Interviewer: How does a binder cover greasy side chains when they lie among acidic residues and backbone groups that need hydrogen bonds? That is the problem at this site on an SDR family oxidoreductase from Actinomycetes.

The target is: MIGHGEPACDATSPVQVAAMAGELDGPLDVLVNAAGGLPVPAAETPPLEALAQEWLSSVSANVLTAVLTTAAVRDRLAEGGAIVSIGSIGAERRGGSYGAAKAALAAWNASLAAELGPRDITCNVISSGYVTGTNFFGEGMTEERHRRLVEETLLKRPGTPDDIAETIFFLASAGARHITGQTIHVNGGAFTTR

The starting minibinder is: SVEEVLRRLAERSPDPAEFVESLAELFAGIPPVRVLVNLPANDDDDDDDDDDDDSTLFLVITVTDGEISASFLSFADFDDR

Predicted structure:
């Protein structure tokens, strides 16, 4: 392919994130932290080393990226703005290192909301469940696993990317100005909170 | 243009492309707004000039006077190889 590649950033690198922030030329109204992923250790890595790499990578990819991006651009957020970060139902159950990282993201979000509330900026996490039309849950989705994940929902259907986008839009809207510091669960009822 | 950005995104990282399209359409109907989205990047383009598959893309969506534009942020000061 021709070397006209899309610019990419290691959002775990302060130097690269600072460079990204320097390319902004005005205020922001909304920040969406949607980067992250499920880490995969190299196939021949020794077991304890692989475990350590998995946990460090999970925190880096799912927490540090959001933390550094937010720190780099928060002074550009306008009053009345919103920060929305994508979490996971895995933070509540069976999520391993990824779930632990997404739980840490929610804890960070509460602290961030306390800091930015005086600037009338809201900060919330969307805890996503099973969503089709994406590789967020990996390429090994079997018909059996799909059926079981759908059965876990009260709505008896998977979510869609539109469901997540609509929730972000609402949280950024005038109607959501009193919602901050929260984790909003969007999972069709697969996990219910009190 | 938004269409060109979405096409390039779908080539580079098809998983978030539908999500980004939805965000752009939703924000199109409101007053001037700028949205920064950090997104995972996939290695869906084996062009050999950069293979950082776990990299992050930064996309800016700008809505002004009913016009929508979107662009990836340039890392000119950062992009030295």
């Amino acid at each position: 392919m021709i070397g006209h590649g899309e610019p990419a950033c290691d959002a775990t690198s302060p130097v690269q994130v600072a460079a990204m922030a320097g390319e902004l030329d005005g205020p922001l109204d909304v920040l969406v932290n949607a980067a992250g992923g499920l880490p995969v250790p190299a196939a021949e890595t020794p077991p304890l080393e692989a475990l350590a790499q998995e946990w460090l990578s999970s925190v880096s990819a799912n927490v540090l990226t959001a933390v550094l991006t937010t720190a780099a651009v928060r002074d550009r957020l306008a009053e009345g703005g919103a920060i929305v970060s994508i979490g996971s139902i895995g933070a509540e159950r069976r999520g391993g290192s990824y779930g632990a990282a997404k739980a840490a993201l929610a804890a960070w979000n509460a602290s961030l909301a306390a800091e930015l509330g005086p600037r009338d900026i809201t900060c919330n996490v969307i805890s996503s469940g099973y969503v089709t039309g994406t590789n967020f849950f990996g390429e090994g989705m079997t018909e059996e696993r799909h059926r079981r994940l759908v059965e876990e929902t009260l709505l008896k259907r998977p979510g869609t990317p539109d469901d997540i986008a609509e929730t972000i839009f609402f949280l950024a809207s005038a109607g959501a100005r009193h919602i901050t510091g929260q984790t909003i669960h969007v999972n069709g009822g697969a996990f219910t909170t009190r | 243009s938004v269409e060109e950005v979405l096409r390039r995104l779908a080539e580079r990282s098809p998983d978030p492309a539908e999500f980004v399209e939805s965000l752009a359409e939703l924000f199109a109907g409101i007053p001037p707004v700028r949205v920064l989205v950090n997104l995972p990047a996939n290695d869906d383009d084996d062009d050999d000039d950069d293979d950082d598959d776990d990299s992050t893309l930064f996309l800016v969506i700008t809505v002004t006077d009913g016009e929508i534009s979107a662009s990836f942020l340039s890392f000119a000061d950062f992009d030295d190889r």

Designer: All structures and binding effects here are predictions, with no binder made or tested. The binder's second helix lies against a target helix, and its first strand pairs with a target strand. Each step is compared with the working design, the best so far.

Interviewer: What happens with L23W and L36V in the binder?

Designer: They come out far behind in the prediction. L23 packs against target A165 and I168, and L36 against target L28, L31 and V73, but the variant has no reliable pose. Tryptophan may be too bulky, or valine too short.

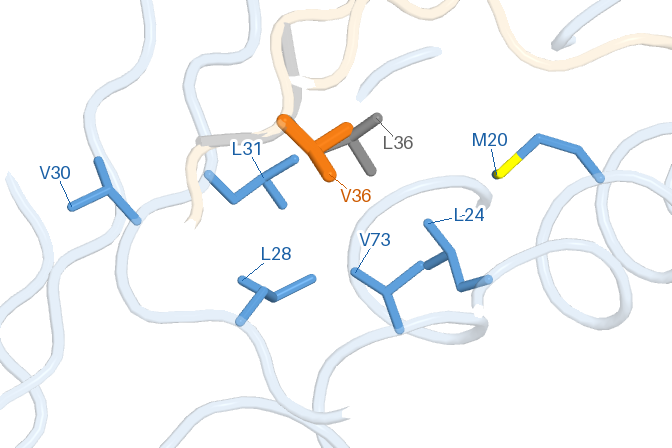
L36V near target L28, L31 and V73, with the old side chain gray, the new one orange and target residues blue. Dashes in these pictures mark polar contacts in a single prediction; the discussion ignores those that don't recur across predictions.

Interviewer: And D53I with D80R?

Designer: The prediction puts them ahead, and both enter the working design. Neither aspartate has a lasting contact. I53 now rests on target A61, while R80 stays unengaged. The added nonpolar contact may help, though neither mutation appears alone.

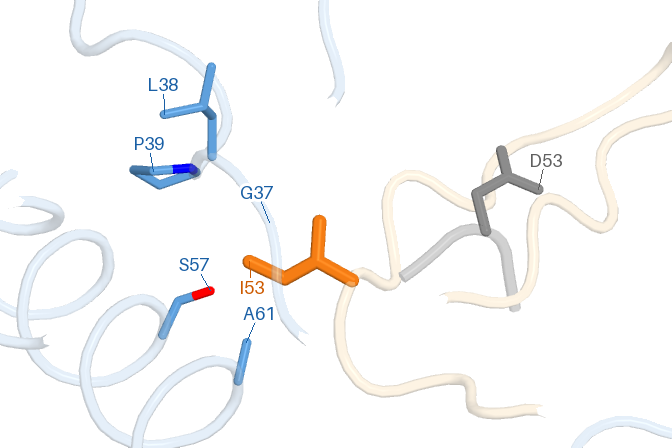
D53I near target G37, P39 and A61, with the old binder overlaid on the new pose.

Interviewer: L39Y with D45T?

Designer: That pair falls far behind. Leucine and tyrosine both only graze target A34 and A35, and position 45 stays free. Elsewhere, binder R8 and R12 lose their bonds to target E6, but the cause of the drop is unclear.

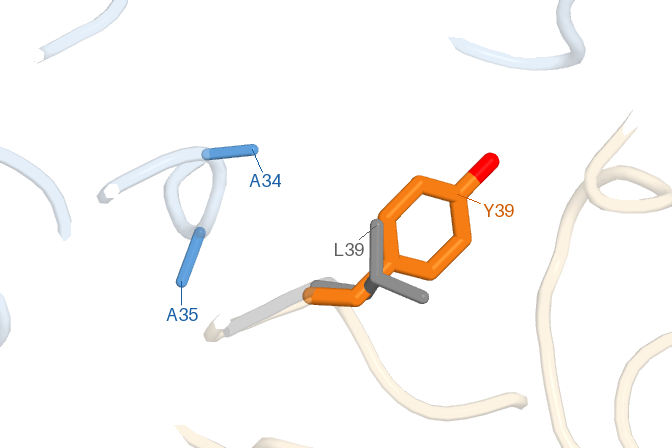
L39Y beside target A34 and A35.

Interviewer: What about F75G?

Designer: It comes out level, so F75 stays. The ring's contact with target P7 goes, but binder S74 takes it over and the backbone hydrogen-bonds to target E23, perhaps compensating.

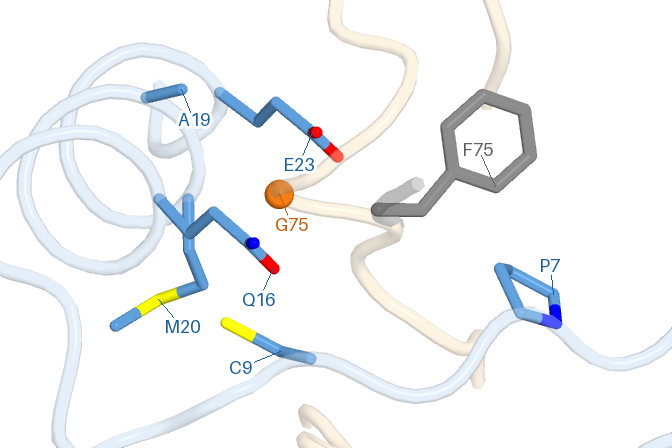
F75G near target P7, M20 and E23.

Interviewer: D15F and R34N?

Designer: The prediction hardly moves, and neither is kept. D15 skims the target loop around T134, whereas F15 meets target A34. N34 gives up arginine's contact with target D25 but preserves the backbone pairing with target D29 and V30, which may matter more.

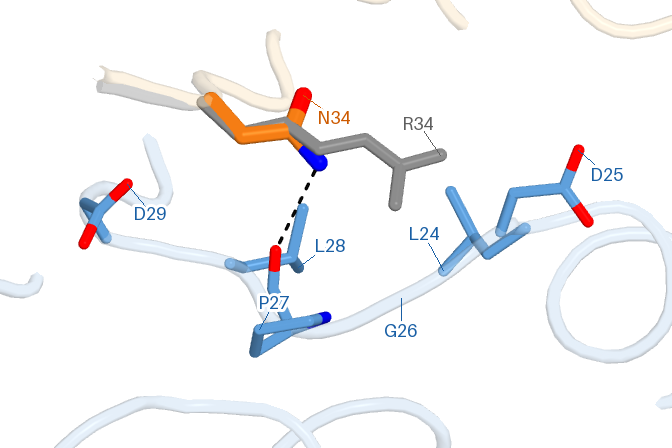
R34N beside target D25, P27, L28 and D29.

Interviewer: What does F27E do?

Designer: It lands far behind. F27 sits against target V30, F169 and A172, and with glutamate no dependable pose emerges. Burying a charge in that greasy patch probably costs too much.

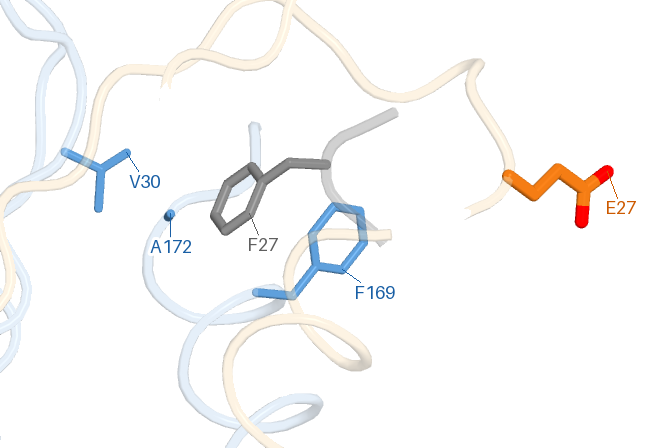
F27E near target V30, F169 and A172, with the variant overlaid on the earlier pose.

Interviewer: L36M together with N38Q?

Designer: These come out ahead, and both are carried forward. M36 keeps leucine's partners and also reaches target M20. Q38 trades asparagine's side-chain hydrogen bonds around target N33 for bonds to target T69 and the T65 backbone. Strand pairing survives at both positions. Longer reach plausibly helps, though the credit cannot be divided.

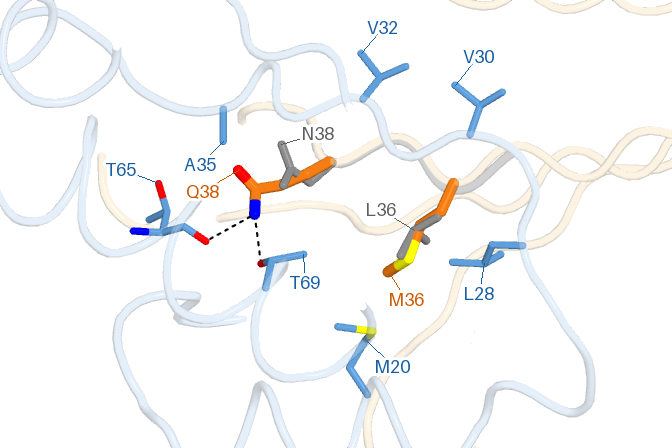
N38Q and L36M among target M20, L28, V32, T65 and T69.

Interviewer: I53A with F58P?

Designer: They end up behind in the prediction. I53 leans on target P39 and A61, while alanine only brushes that area. P58 keeps phenylalanine's contacts with target C9 and M20 but loses T69. Proline also lacks the backbone NH a strand normally uses, so either mutation could be responsible.

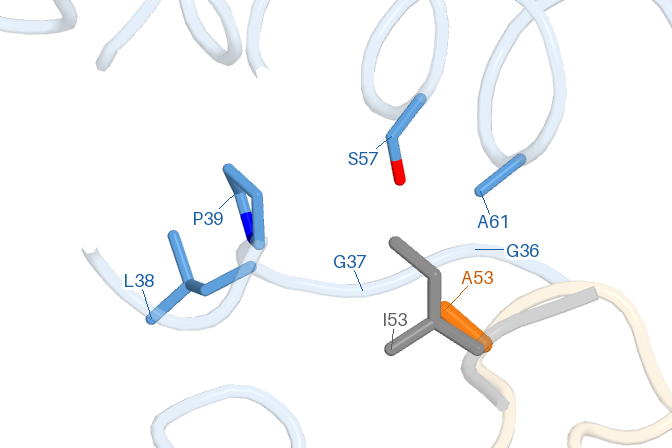
I53A near target G37, P39 and A61.

Interviewer: And S74D?

Designer: It is a draw, and serine stays. S74 touches target P7, whereas aspartate merely skims target E23. This loop contact seems to contribute little.

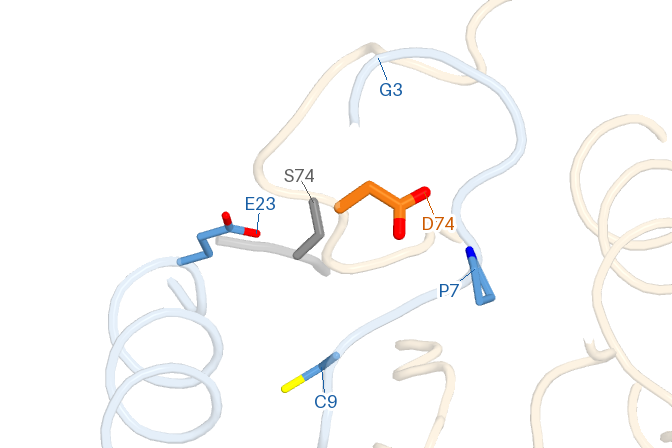
S74D near target P7 and E23.

Interviewer: What about L26V?

Designer: Valine comes out behind. It meets the same target residues as leucine, A165, E166 and F169, so the partners don't explain it. Being shorter and less suited to a helix, it may fit less snugly.

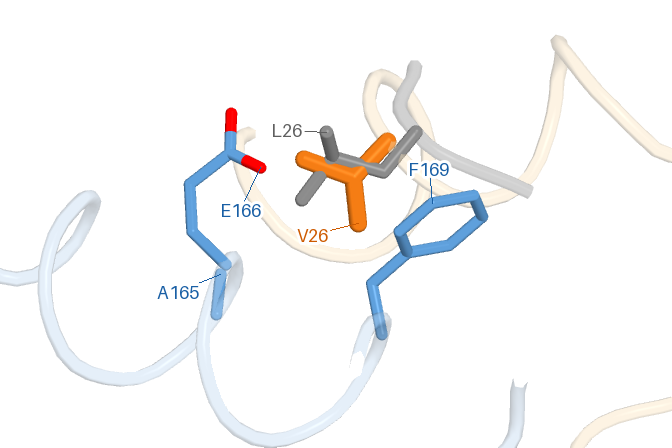
L26V against target A165, E166 and F169.

Interviewer: V33I?

Designer: The prediction places it behind. Both side chains lie against target D29. Farther off, binder D15 and E18 lose contacts while binder P14 and P16 gain some, leaving no clear explanation.

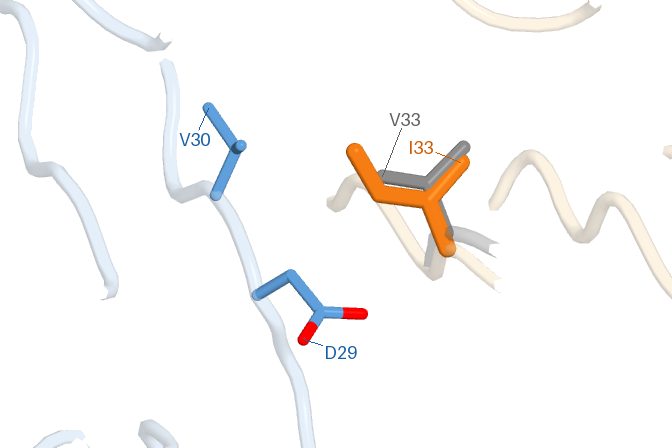
V33I beside target D29 and V30.

Interviewer: F58Y and F72W?

Designer: Together they come out even and are not adopted. Y58 retains the packing on target C9, M20 and T69 and adds a hydrogen bond to T69. The ring at 72 moves from target E6 to P7. An extra hydrogen bond need not pay, since it replaces bonds to water.

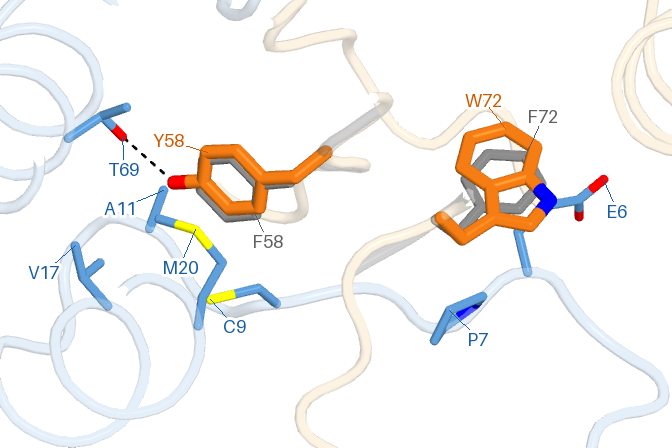
F58Y and F72W near target E6, P7, C9, M20 and T69.

Interviewer: What does D50A change?

Designer: Essentially nothing in the prediction, so D50 remains. Neither residue in this loop position holds on to the target.

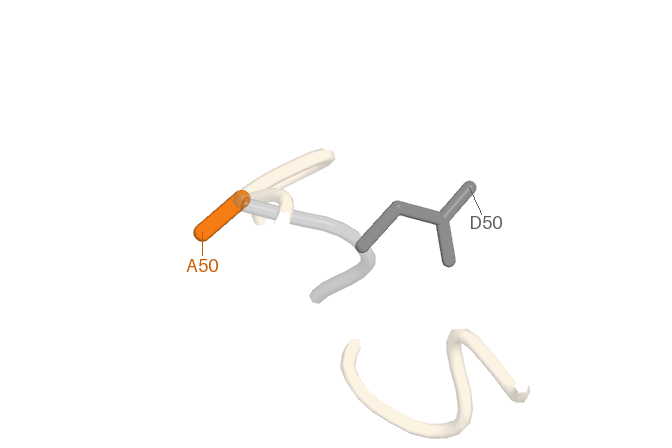
D50A, with the old binder overlaid on the new pose and no target residue close enough to draw.

Interviewer: L23F with L26H?

Designer: They come out well behind, a large drop. F23 keeps target I168, and H26 hydrogen-bonds to target E166 while still touching F169, but both lose the leucines' contact with target A165. Rings may sit poorly over that small alanine.

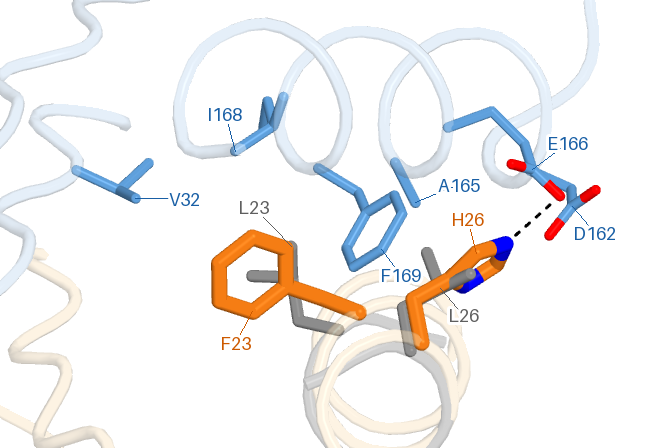
L26H and L23F near target A165, E166, I168 and F169.

Interviewer: M36I with L73N?

Designer: The prediction leaves them far behind, without a trustworthy pose. M36 and L73 both cover target M20. Isoleucine branches near the backbone, like the earlier valine, and asparagine is polar, so either could spoil that cluster.

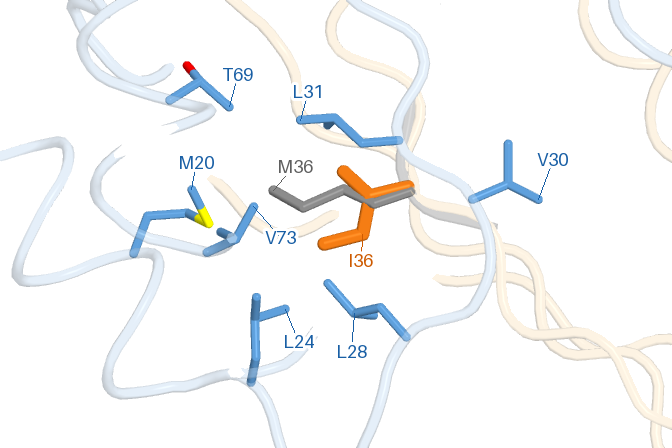
M36I among target M20, L28, L31 and V73.

Interviewer: R8K?

Designer: It comes out about level, and R8 stays. Arginine's salt bridge to target E6 fades to a glancing contact with lysine, suggesting the bridge is dispensable.

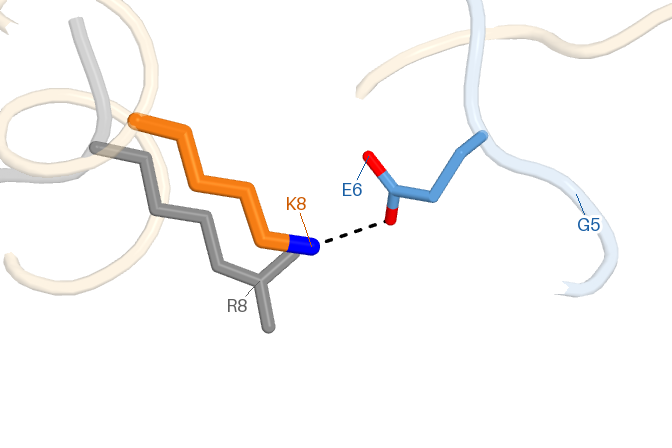
R8K near target G5 and E6.

Interviewer: And T56S?

Designer: Serine comes out ahead and joins the working design. It keeps the backbone pairing with target C9 but loses threonine's packing on target A11. Binder I53 gains target G37, and binder S22 settles against target D162. Removing a methyl may let the binder seat better, though the contacts don't establish that.

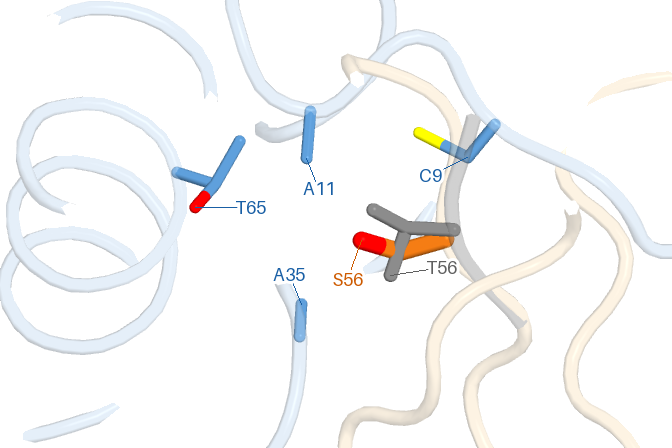
T56S near target C9 and A11.

Interviewer: Which design is best overall?

Designer: The one carrying L36M, N38Q, D53I, T56S and D80R. It comes out far ahead of the start in the prediction, with a confidently modelled interface.

Its sequence is: SVEEVLRRLAERSPDPAEFVESLAELFAGIPPVRVMVQLPANDDDDDDDDDDIDSSLFLVITVTDGEISASFLSFADFDRR

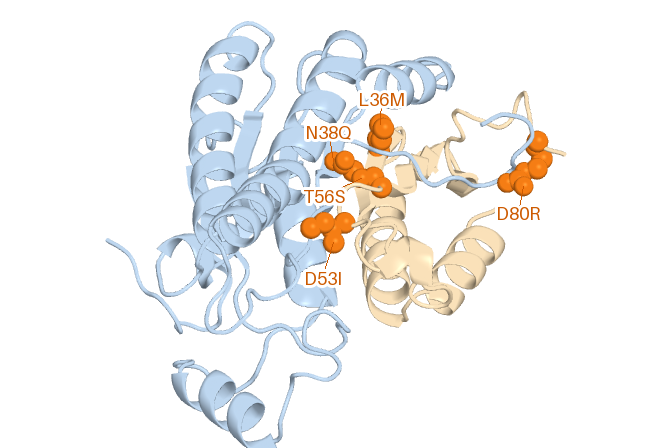
The final complex, with the target pale blue, the binder pale orange and side chains that differ from the start as orange spheres.

Interviewer: So what does this target want from a binder?

Designer: The predictions favor a nonpolar helix face, with binder F19, L23, L26 and F27 covering target A165, I168, F169 and A172. They favor backbone pairing from binder R34, M36 and Q38 along the target stretch from D29 to A35, and from a small S56 to target C9. Binder M36, F58 and L73 gather around target M20, while Q38 offers a long polar side chain to target T65 and T69, and I53 a greasy one to target A61.

They disfavor glutamate at binder 27, valine at 26 and isoleucine at 33. On evidence from paired mutations only, also avoid rings at 23, histidine at 26, valine or isoleucine at 36, tyrosine at 39, threonine at 45, alanine at 53, proline at 58 and asparagine at 73. Binder positions 8, 50, 74 and 75 look more forgiving.